The target is a putative pseudouridine methyltransferase from bacteria, and the sequence shown may be only one domain of it. Enzymes of this kind add a methyl group to pseudouridine in RNA.

Target sequence: MRTFVIRSRQGTTHPERIRLQVGARGHLEVVAHCVLNAFFYSCGFRDDVEVYVVLDSAPDFPRTVHFSAQNGLSLAGFHEEAVYALLEQALRMGINMPHESVREAAPGVKVMGFGFERLFRMELAERPVFVLSPKGEDARLQAWPQNPVFVLSDHLEMPKNSIKGVLRQGATRLSLGRRMLFASQCIVLLHHEMDRALSL

The binder is an 88-residue helical minibinder, which served as the first parent sequence.

Starting binder sequence: SELLLNFLLDQIQIYEDLLPDDVYDAAVEGIDEGDSDKVFKAFKEVRKKRGDYEGLRKEFFDKAKKYYKNDGVEFDEEEAKAKIELMR

In silico complex, binder last:
């Protein structure tokens, strides 16, 4: 299972505002590109992938949207609207939800009443976590665990104190080189390195 | 209570950018220790940055009330007001 956690620090939690944040504050096109590139390759759809989109910009409460191939996720196609439609549906299901709860919004799509810190204390506890850093271990030389978790940020640099917390708990720093890449480009490279290690 | 600590953890993440590293670490330690007073005191830094204590107080009160309502838990308004005053 390859798990990608995309922290969207400016992404809306209001379903009606999702498309207003495309090419604007929140940059939800970056999130959509991450989801698309996590699941699709040219001739198929990865069945060993999950994505957590963490939306913690709301003045009230954060929301997490979980996309899981093994739970029957179906994206309409390799286009941004396929992601926005599911995000909208998840956030509508999340209106006034109990903050300790998880709801299914569609096959393979869940909305969670909590954000980044609780995600790593609950759903992703004790998982092998990787964070990207130019000074980290070379991804080309990595011996991959079975269930890796990759923490990625949207258009903003690495999350500040939250990443420090994950690093203090034993996360591995990982390098994809010195050039700053979009999170979706990092996902493609990570998939490549893991596929190559399996002679795929 | 556990619900209050979960609410406060959400607020730590929302206000992460306004918390100096040492204050953020103290707040998370407060969560781990079950010490909500310690966490509220960390938000003094948010008050200082915004310069609007009355606005921040109302925001935290209204958010906490809604958080408890959504989870079906009784909300003690006087206790909440007393806890929120620790951000002054």
């Amino acid at each position: 299972m390859r798990t990608f956690v995309i922290r969207s620090r400016q992404g809306t939690t209001h379903p009606e505002r999702i498309r207003l944040q495309v090419g604007a504050r929140g940059h939800l096109e970056v999130v959509a590109h991450c989801v698309l590139n996590a699941f699709f390759y040219s001739c198929g759809f990865r069945d060993d992938v999950e994505v957590y989109v963490v939306l913690d910009s709301a003045p009230d409460f954060p929301r997490t949207v979980h996309f899981s191939a093994q739970n029957g996720l179906s994206l309409a196609g390799f286009h941004e609207e396929a992601v926005y439609a599911l995000l909208e549906q998840a956030l509508r299901m999340g209106i006034n939800m109990p903050h300790e709860s998880v709801r299914e919004a569609a096959p393979g799509v869940k909305v969670m009443g909590f954000g980044f810190e609780r995600l790593f204390r609950m759903e992703l506890a004790e998982r092998p976590v990787f964070v990207l850093s130019p000074k980290g271990e070379d991804a080309r030389l990595q011996a991959w665990p079975q269930n890796p978790v990759f923490v990625l940020s949207d258009h903003l640099e690495m999350p500040k104190n939250s990443i420090k917390g994950v690093l203090r708990q034993g996360a591995t720093r990982l390098s994809l080189g010195r050039r700053m890449l979009f999170a979706s480009q990092c996902i493609v490279l990570l998939h490549h390195e893991m596929d190559r290690a399996l002679s795929l | 209570s556990e619900l209050l600590l979960n609410f406060l953890l959400d607020q730590i993440q929302i206000y992460e950018d306004l918390l100096p590293d040492d204050v953020y670490d103290a707040a998370v330690e407060g969560i781990d220790e079950g010490d909500s007073d310690k966490v509220f005191k960390a938000f003094k830094e948010v008050r200082k940055k915004r310069g609007d204590y009355e606005g921040l107080r109302k925001e935290f009160f209204d958010k906490a009330k809604k958080y408890y309502k959504n989870d079906g838990v009784e909300f003690d308004e006087e206790e909440a007001k007393a806890k929120i005053e620790l951000m002054r």

The site combined a loop running from D56 to P62, a second loop from N96 to H99 leading into strand residue E100, and a helical stretch at F116, E117 and R118. Target residues R7 and R9 added positive charge, while K160, N161 and S162 lay on another helix. The binder's helix 1 crossed much of this surface, helix 2 touched its edge, and helix 4 lay along the two loops. Every structure and every verdict below was computed, not measured in the laboratory, and whether any of these designs really binds is unknown.

### Round 1: N70V

The mutation N70V replaced a polar side chain on the binder's helix 4 with a greasy one. The modelled interface deteriorated, so the parent sequence was kept. N70 had rested against target N96 and formed an H-bond to target H99. Valine cannot form a side-chain H-bond, which may explain the loss, although the model gave no reliable placement from which to read new contacts.

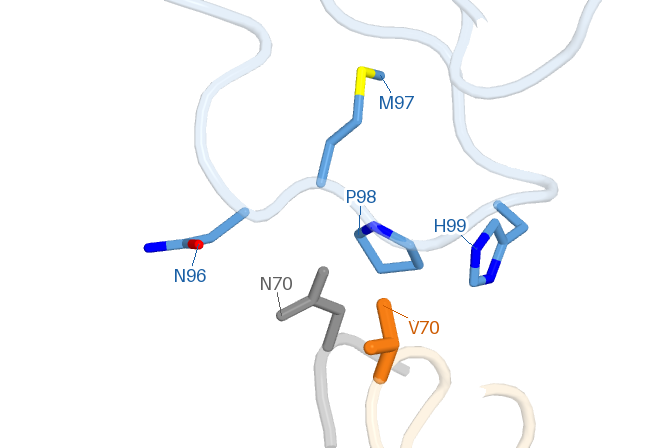
N70V on the binder, with the old side chain in gray, the new one in orange and target residues N96, M97, P98 and H99 in blue. These views use one predicted model apiece and draw its polar contacts as dashes; the discussion ignores those that don't recur across predictions.

### Round 2: K63P

K63P put a proline into helix 4. The variant was predicted to bind far more weakly, and the parent sequence stayed in place. K63 had formed an H-bond to the backbone of target P59 while lying against P59, D60 and F61. Proline's short, uncharged ring cannot replace that H-bond, a likely contributor to the decline. The predicted complex was too uncertain to show what P63 touched.

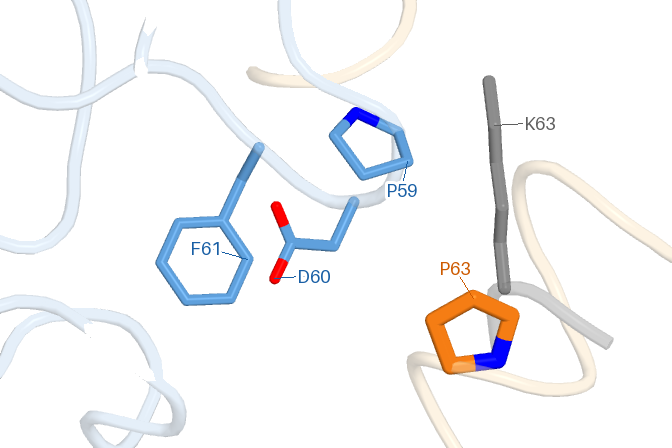
K63P on the binder, beside target residues P59, D60 and F61.

### Round 3: E2R

E2R reversed the charge near the start of helix 1. The modelled interface deteriorated sharply, and the mutation was not carried forward. E2 had made no lasting contact with the target, and R2 could not be placed with confidence. The contacts therefore do not explain the result. It is a reminder that a residue without a visible partner is not necessarily free to change.

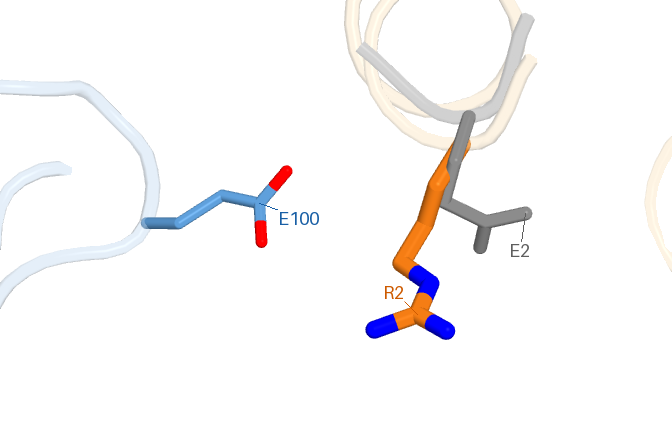
E2R on the binder, with target residue E100 nearby.

### Round 4: L9I and Q13E

Two mutations on helix 1 were made together, L9I and Q13E. The pair was predicted to bind far more tightly and became the new parent sequence. I9 kept the old leucine's contacts with target E117 and R118. E13 kept Q13's H-bond to the backbone of F116, added one to the backbone of E117, and also reached D56 and P62.

Elsewhere, binder D10 gained a salt bridge with target R118. The extra polar contacts plausibly helped, even though E13 sat near the like-charged D56. Because the mutations came together, neither can claim the gain.

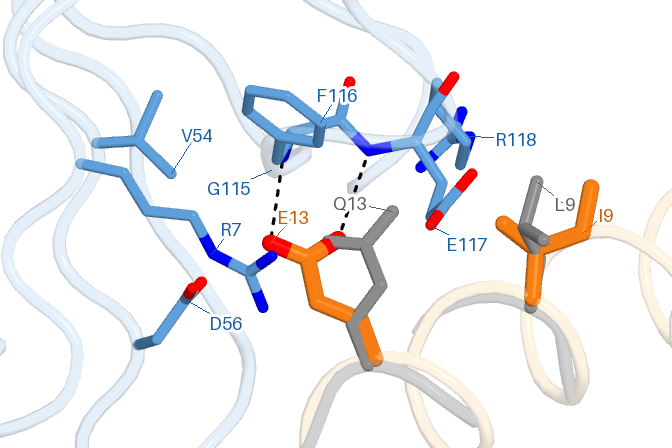
L9I and Q13E on the binder, with target residues R7, V54, D56, G115, F116, E117 and R118.

### Round 5: E13K and Y24R

E13K reversed the charge at the recently changed position on helix 1, and Y24R replaced an aromatic residue on helix 2. Together they were predicted to bind far more weakly, leaving the parent sequence unchanged. E13 had held the backbone of target F116 and E117; Y24 had formed an H-bond to E117 and lain against N161.

Positive charge near D56 and E117 might have seemed favorable, so simple charge matching does not account for the result. No trustworthy new contacts were available, and the two effects cannot be separated.

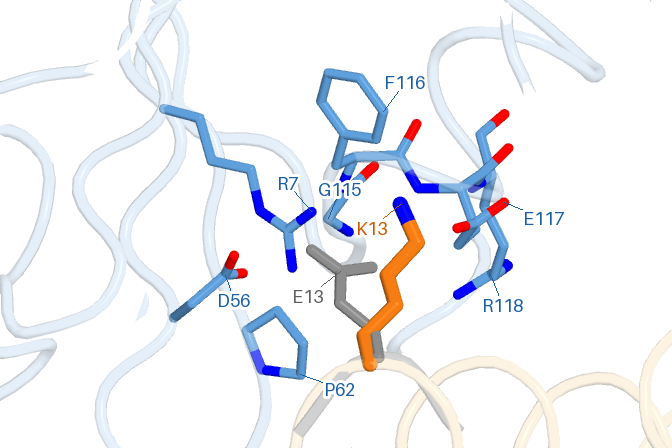
E13K laid onto the earlier design's pose, with target residues R7, D56, P62, G115, F116, E117 and R118.

### Round 6: K63H

K63H returned to the helix 4 position beside the target's P59 loop. The modelled interface became much worse, and lysine was retained. In the parent sequence, K63 formed an H-bond to the backbone of P59 and lay against F61. Histidine can form H-bonds and is aromatic, but it is shorter than lysine and may not have reached the same partner. That remains an inference, since H63 had no dependable modelled position.

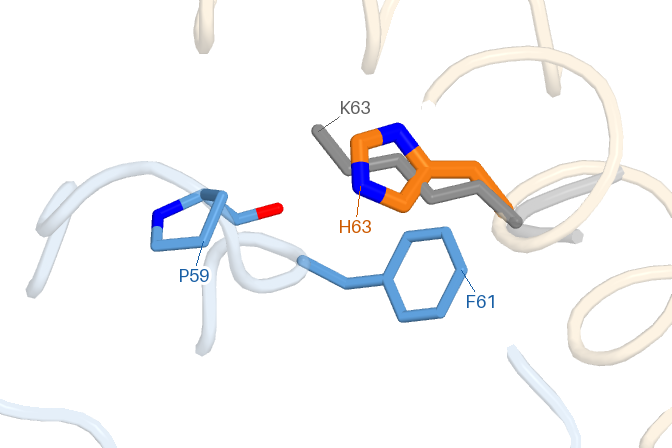
K63H laid onto the earlier design's pose, with target residues P59 and F61.

### Round 7: E13Y and Y67N

E13Y placed a bulky aromatic ring on helix 1, while Y67N removed one from helix 4. This combination was predicted to bind far more weakly and was set aside. E13 had supplied H-bonds to the backbone of target F116 and E117. Y67 had lain against F61 and H99 and formed an H-bond to R118.

Losing the acid at one position and the ring at the other could both matter, but this round could not divide the blame. The new side chains had no settled placement.

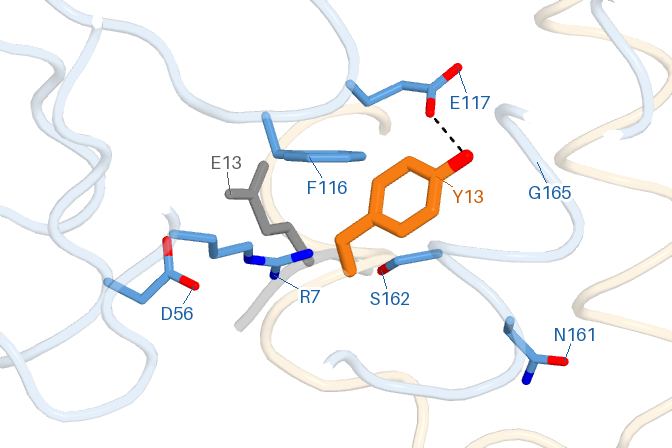
E13Y on the binder, with target residues R7, D56, F116, E117, N161, S162 and G165.

### Round 8: D25Q and I31K

Both mutations fell on helix 2: D25Q removed a negative charge, and I31K introduced a positive one. The modelled interface deteriorated greatly, so neither was kept. D25 had formed a salt bridge with target K164, which neutral glutamine cannot do. I31 had made only slight contact with target R121, where lysine would bring like charge. Either change might have contributed, but their separate effects are unknown and the new contacts could not be read.

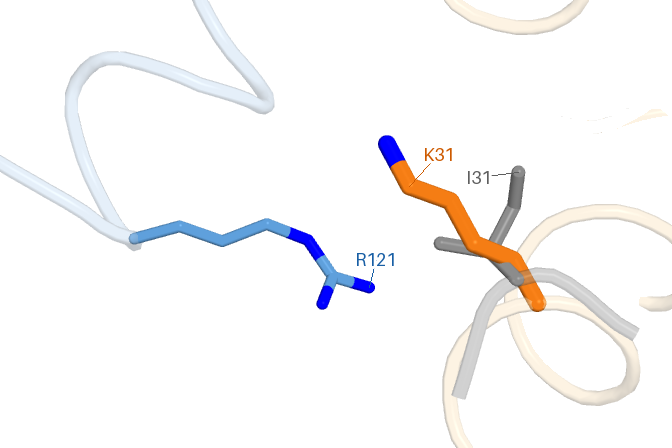
I31K laid onto the earlier design's pose, with target residue R121.

### Round 9: L3V and I14V

L3V and I14V each trimmed a greasy side chain on helix 1. The double variant was predicted to bind far more weakly, and the parent sequence remained. L3 had rested against target E100, while I14 had lain against D60, F61 and P62. Valine is smaller than either original residue, so thinner packing is a reasonable suspicion. The uncertain pose does not show which position suffered more.

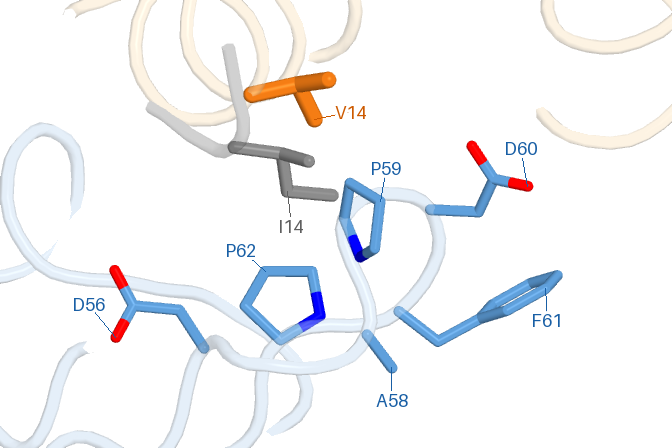
I14V on the binder, with target residues D56, A58, P59, D60, F61 and P62.

### Round 10: E13Y

E13Y was now tested by itself on helix 1. The modelled interface again became far worse, and E13 was kept. This showed that tyrosine at position 13 was enough to cause a large predicted loss without Y67N; the effect of Y67N alone stayed unknown.

The parent's acid had formed H-bonds to the backbone of target F116 and E117. Tyrosine is bulkier and lacks the acid group, which may have made it a poor substitute, though its own contacts were unclear.

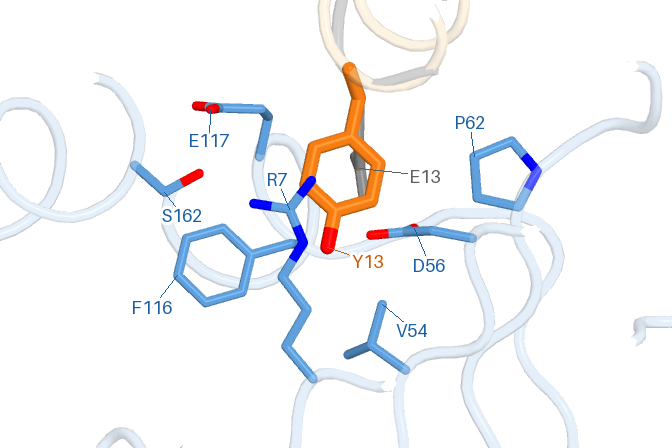
E13Y laid onto the earlier design's pose, with target residues R7, V54, D56, P62, F116, E117 and S162.

### Round 11: E16P and Y67F

E16P put proline into helix 1, and Y67F removed only a hydroxyl group from helix 4. The pair was predicted to bind far more weakly and was not adopted. E16 had formed a salt bridge with target R7 and H-bonds to both the side chain and backbone of S162. Proline can supply none of these.

Y67 had also formed an H-bond to R118, which phenylalanine cannot replace. Both losses are plausible causes, but the round does not isolate them, and the model was unsure of the new arrangement.

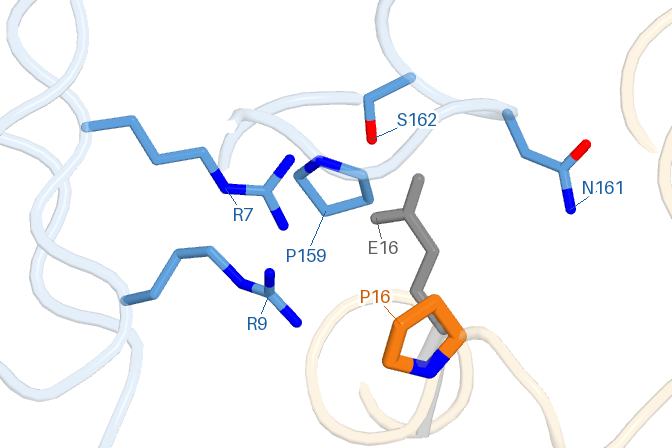
E16P on the binder, with target residues R7, R9, P159, N161 and S162.

### Round 12: N6D

N6D exchanged a neutral side chain on helix 1 for an acid of similar size. The variant was predicted to bind more tightly, a clear improvement, and became the new parent sequence. N6 had formed an H-bond to target E100 and touched R118. D6 instead formed an H-bond to H99 and rested against it, while its backbone formed an H-bond to R118.

Binder L3 also moved into contact with H99. The new H99 contacts may have outweighed the like charge near E100 and the loss of a few contacts made by I9 and E13.

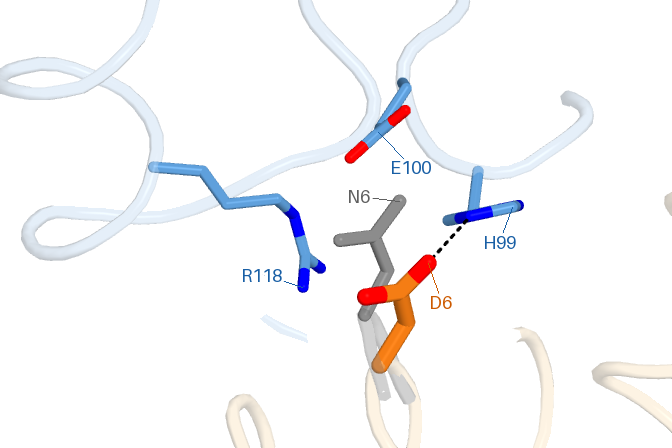
N6D on the binder, with target residues H99, E100 and R118.

### Round 13: D10V and N70D

D10V removed an acid from helix 1, while N70D added one to helix 4. Together they made the modelled interface far worse, and the parent sequence stood. D10 had formed a salt bridge with target R118 and lain against P62; valine could keep only greasy contact. N70 had touched N96. The lost salt bridge is a sensible suspect, but the paired test cannot convict it, and neither new residue was placed reliably.

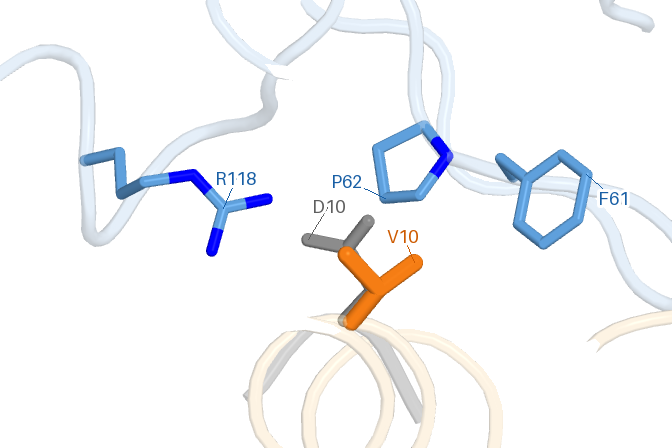
D10V laid onto the earlier design's pose, with target residues F61, P62 and R118.

### Round 14: L3F and E13F

L3F and E13F brought two large aromatic rings to helix 1. The variant was predicted to bind far more weakly, so both original residues were retained. L3 had lain against target H99. E13 had formed H-bonds to the backbone of F116 and E117, which phenylalanine's side chain cannot make. That loss may have contributed, but L3F was changed at the same time and the resulting contacts were unresolved.

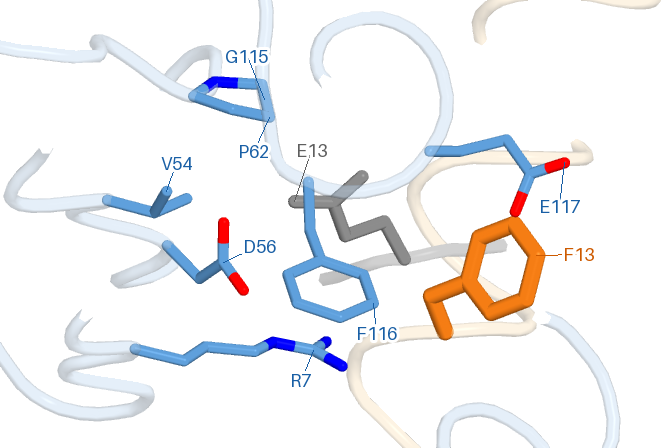
E13F laid onto the earlier design's pose, with target residues R7, V54, D56, P62, G115, F116 and E117.

### Round 15: V28M

V28M lengthened a greasy side chain on helix 2. The modelled interface was essentially unchanged, and the parent sequence was kept. V28 had no lasting target contact, whereas M28 lay against E117. A flexible, uncharged side chain beside an acid may add little, which would fit the level result.

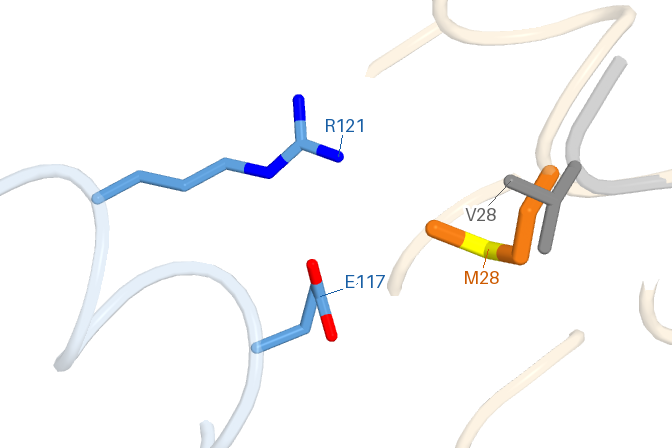
V28M on the binder, with target residues E117 and R121.

### Round 16: I14R

I14R put a long, positively charged side chain in place of a greasy one on helix 1. It was predicted to bind far more weakly, and the mutation was rejected. I14 had lain against target A58 and P62; R14 kept A58 but lost P62. Nearby, E13 lost its contacts with D56 and G115 and its H-bond to the backbone of F116. Arginine's size and charge probably suited this spot poorly and may have disturbed its neighbor.

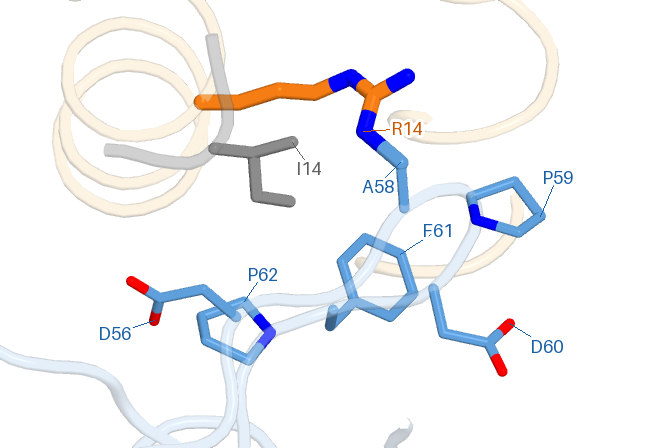
I14R on the binder, with target residues D56, A58, P59, D60, F61 and P62.

### The best design and what the target favors

The best design was the parent sequence from round 12, carrying L9I, Q13E and N6D. It was predicted to bind far more tightly than the starting design.

Final binder sequence: SELLLDFLIDQIEIYEDLLPDDVYDAAVEGIDEGDSDKVFKAFKEVRKKRGDYEGLRKEFFDKAKKYYKNDGVEFDEEEAKAKIELMR

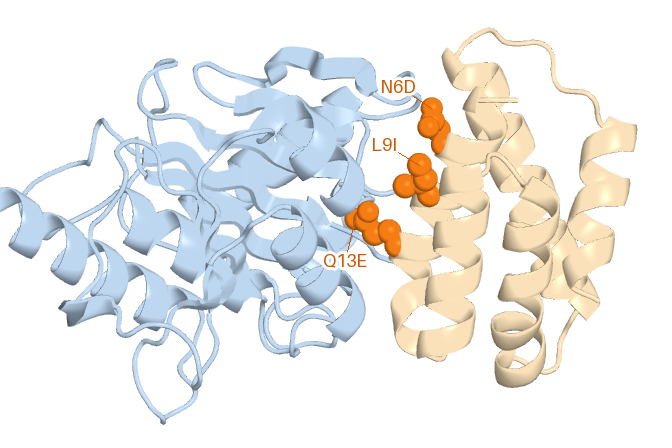
The whole final complex, with the target in pale blue, the binder in pale orange and the side chains that differ from the start as orange spheres.

The predictions favor a helix 1 that combines acids with compact greasy residues. At position 6, aspartate was preferred to asparagine, with H99 as its main new partner. At position 13, glutamate suits the exposed backbone of target F116 and E117. Tyrosine failed there alone, while lysine and phenylalanine failed only in pairs, so their own effects are less certain. The benefit of Q13E likewise cannot be separated from that of L9I.

Position 14 favors isoleucine against A58 and P62: arginine was clearly poor, and valine is doubtful because it was tested alongside L3V. Acids at positions 10, 16 and 17 match target R118, R7 and R9 in the final model. The first two were changed only in pairs and D17 was never tested, so these are sensible choices to keep, not proven requirements.

On helix 4, lysine is favored at position 63, where it reaches the backbone of P59 and covers F61; both proline and histidine were much worse. Tyrosine at position 67 offers a ring to F61 and H99 and an H-bond to R118, though its replacements were never tested alone. Asparagine was better than valine at position 70, while aspartate there remains unresolved.

The predictions advise against bulky aromatics at position 13, a charged arginine at position 14 and loss of the lysine at position 63. They also favor keeping E2, for reasons the contacts do not reveal. Position 28 looks more forgiving, accepting valine or methionine about equally.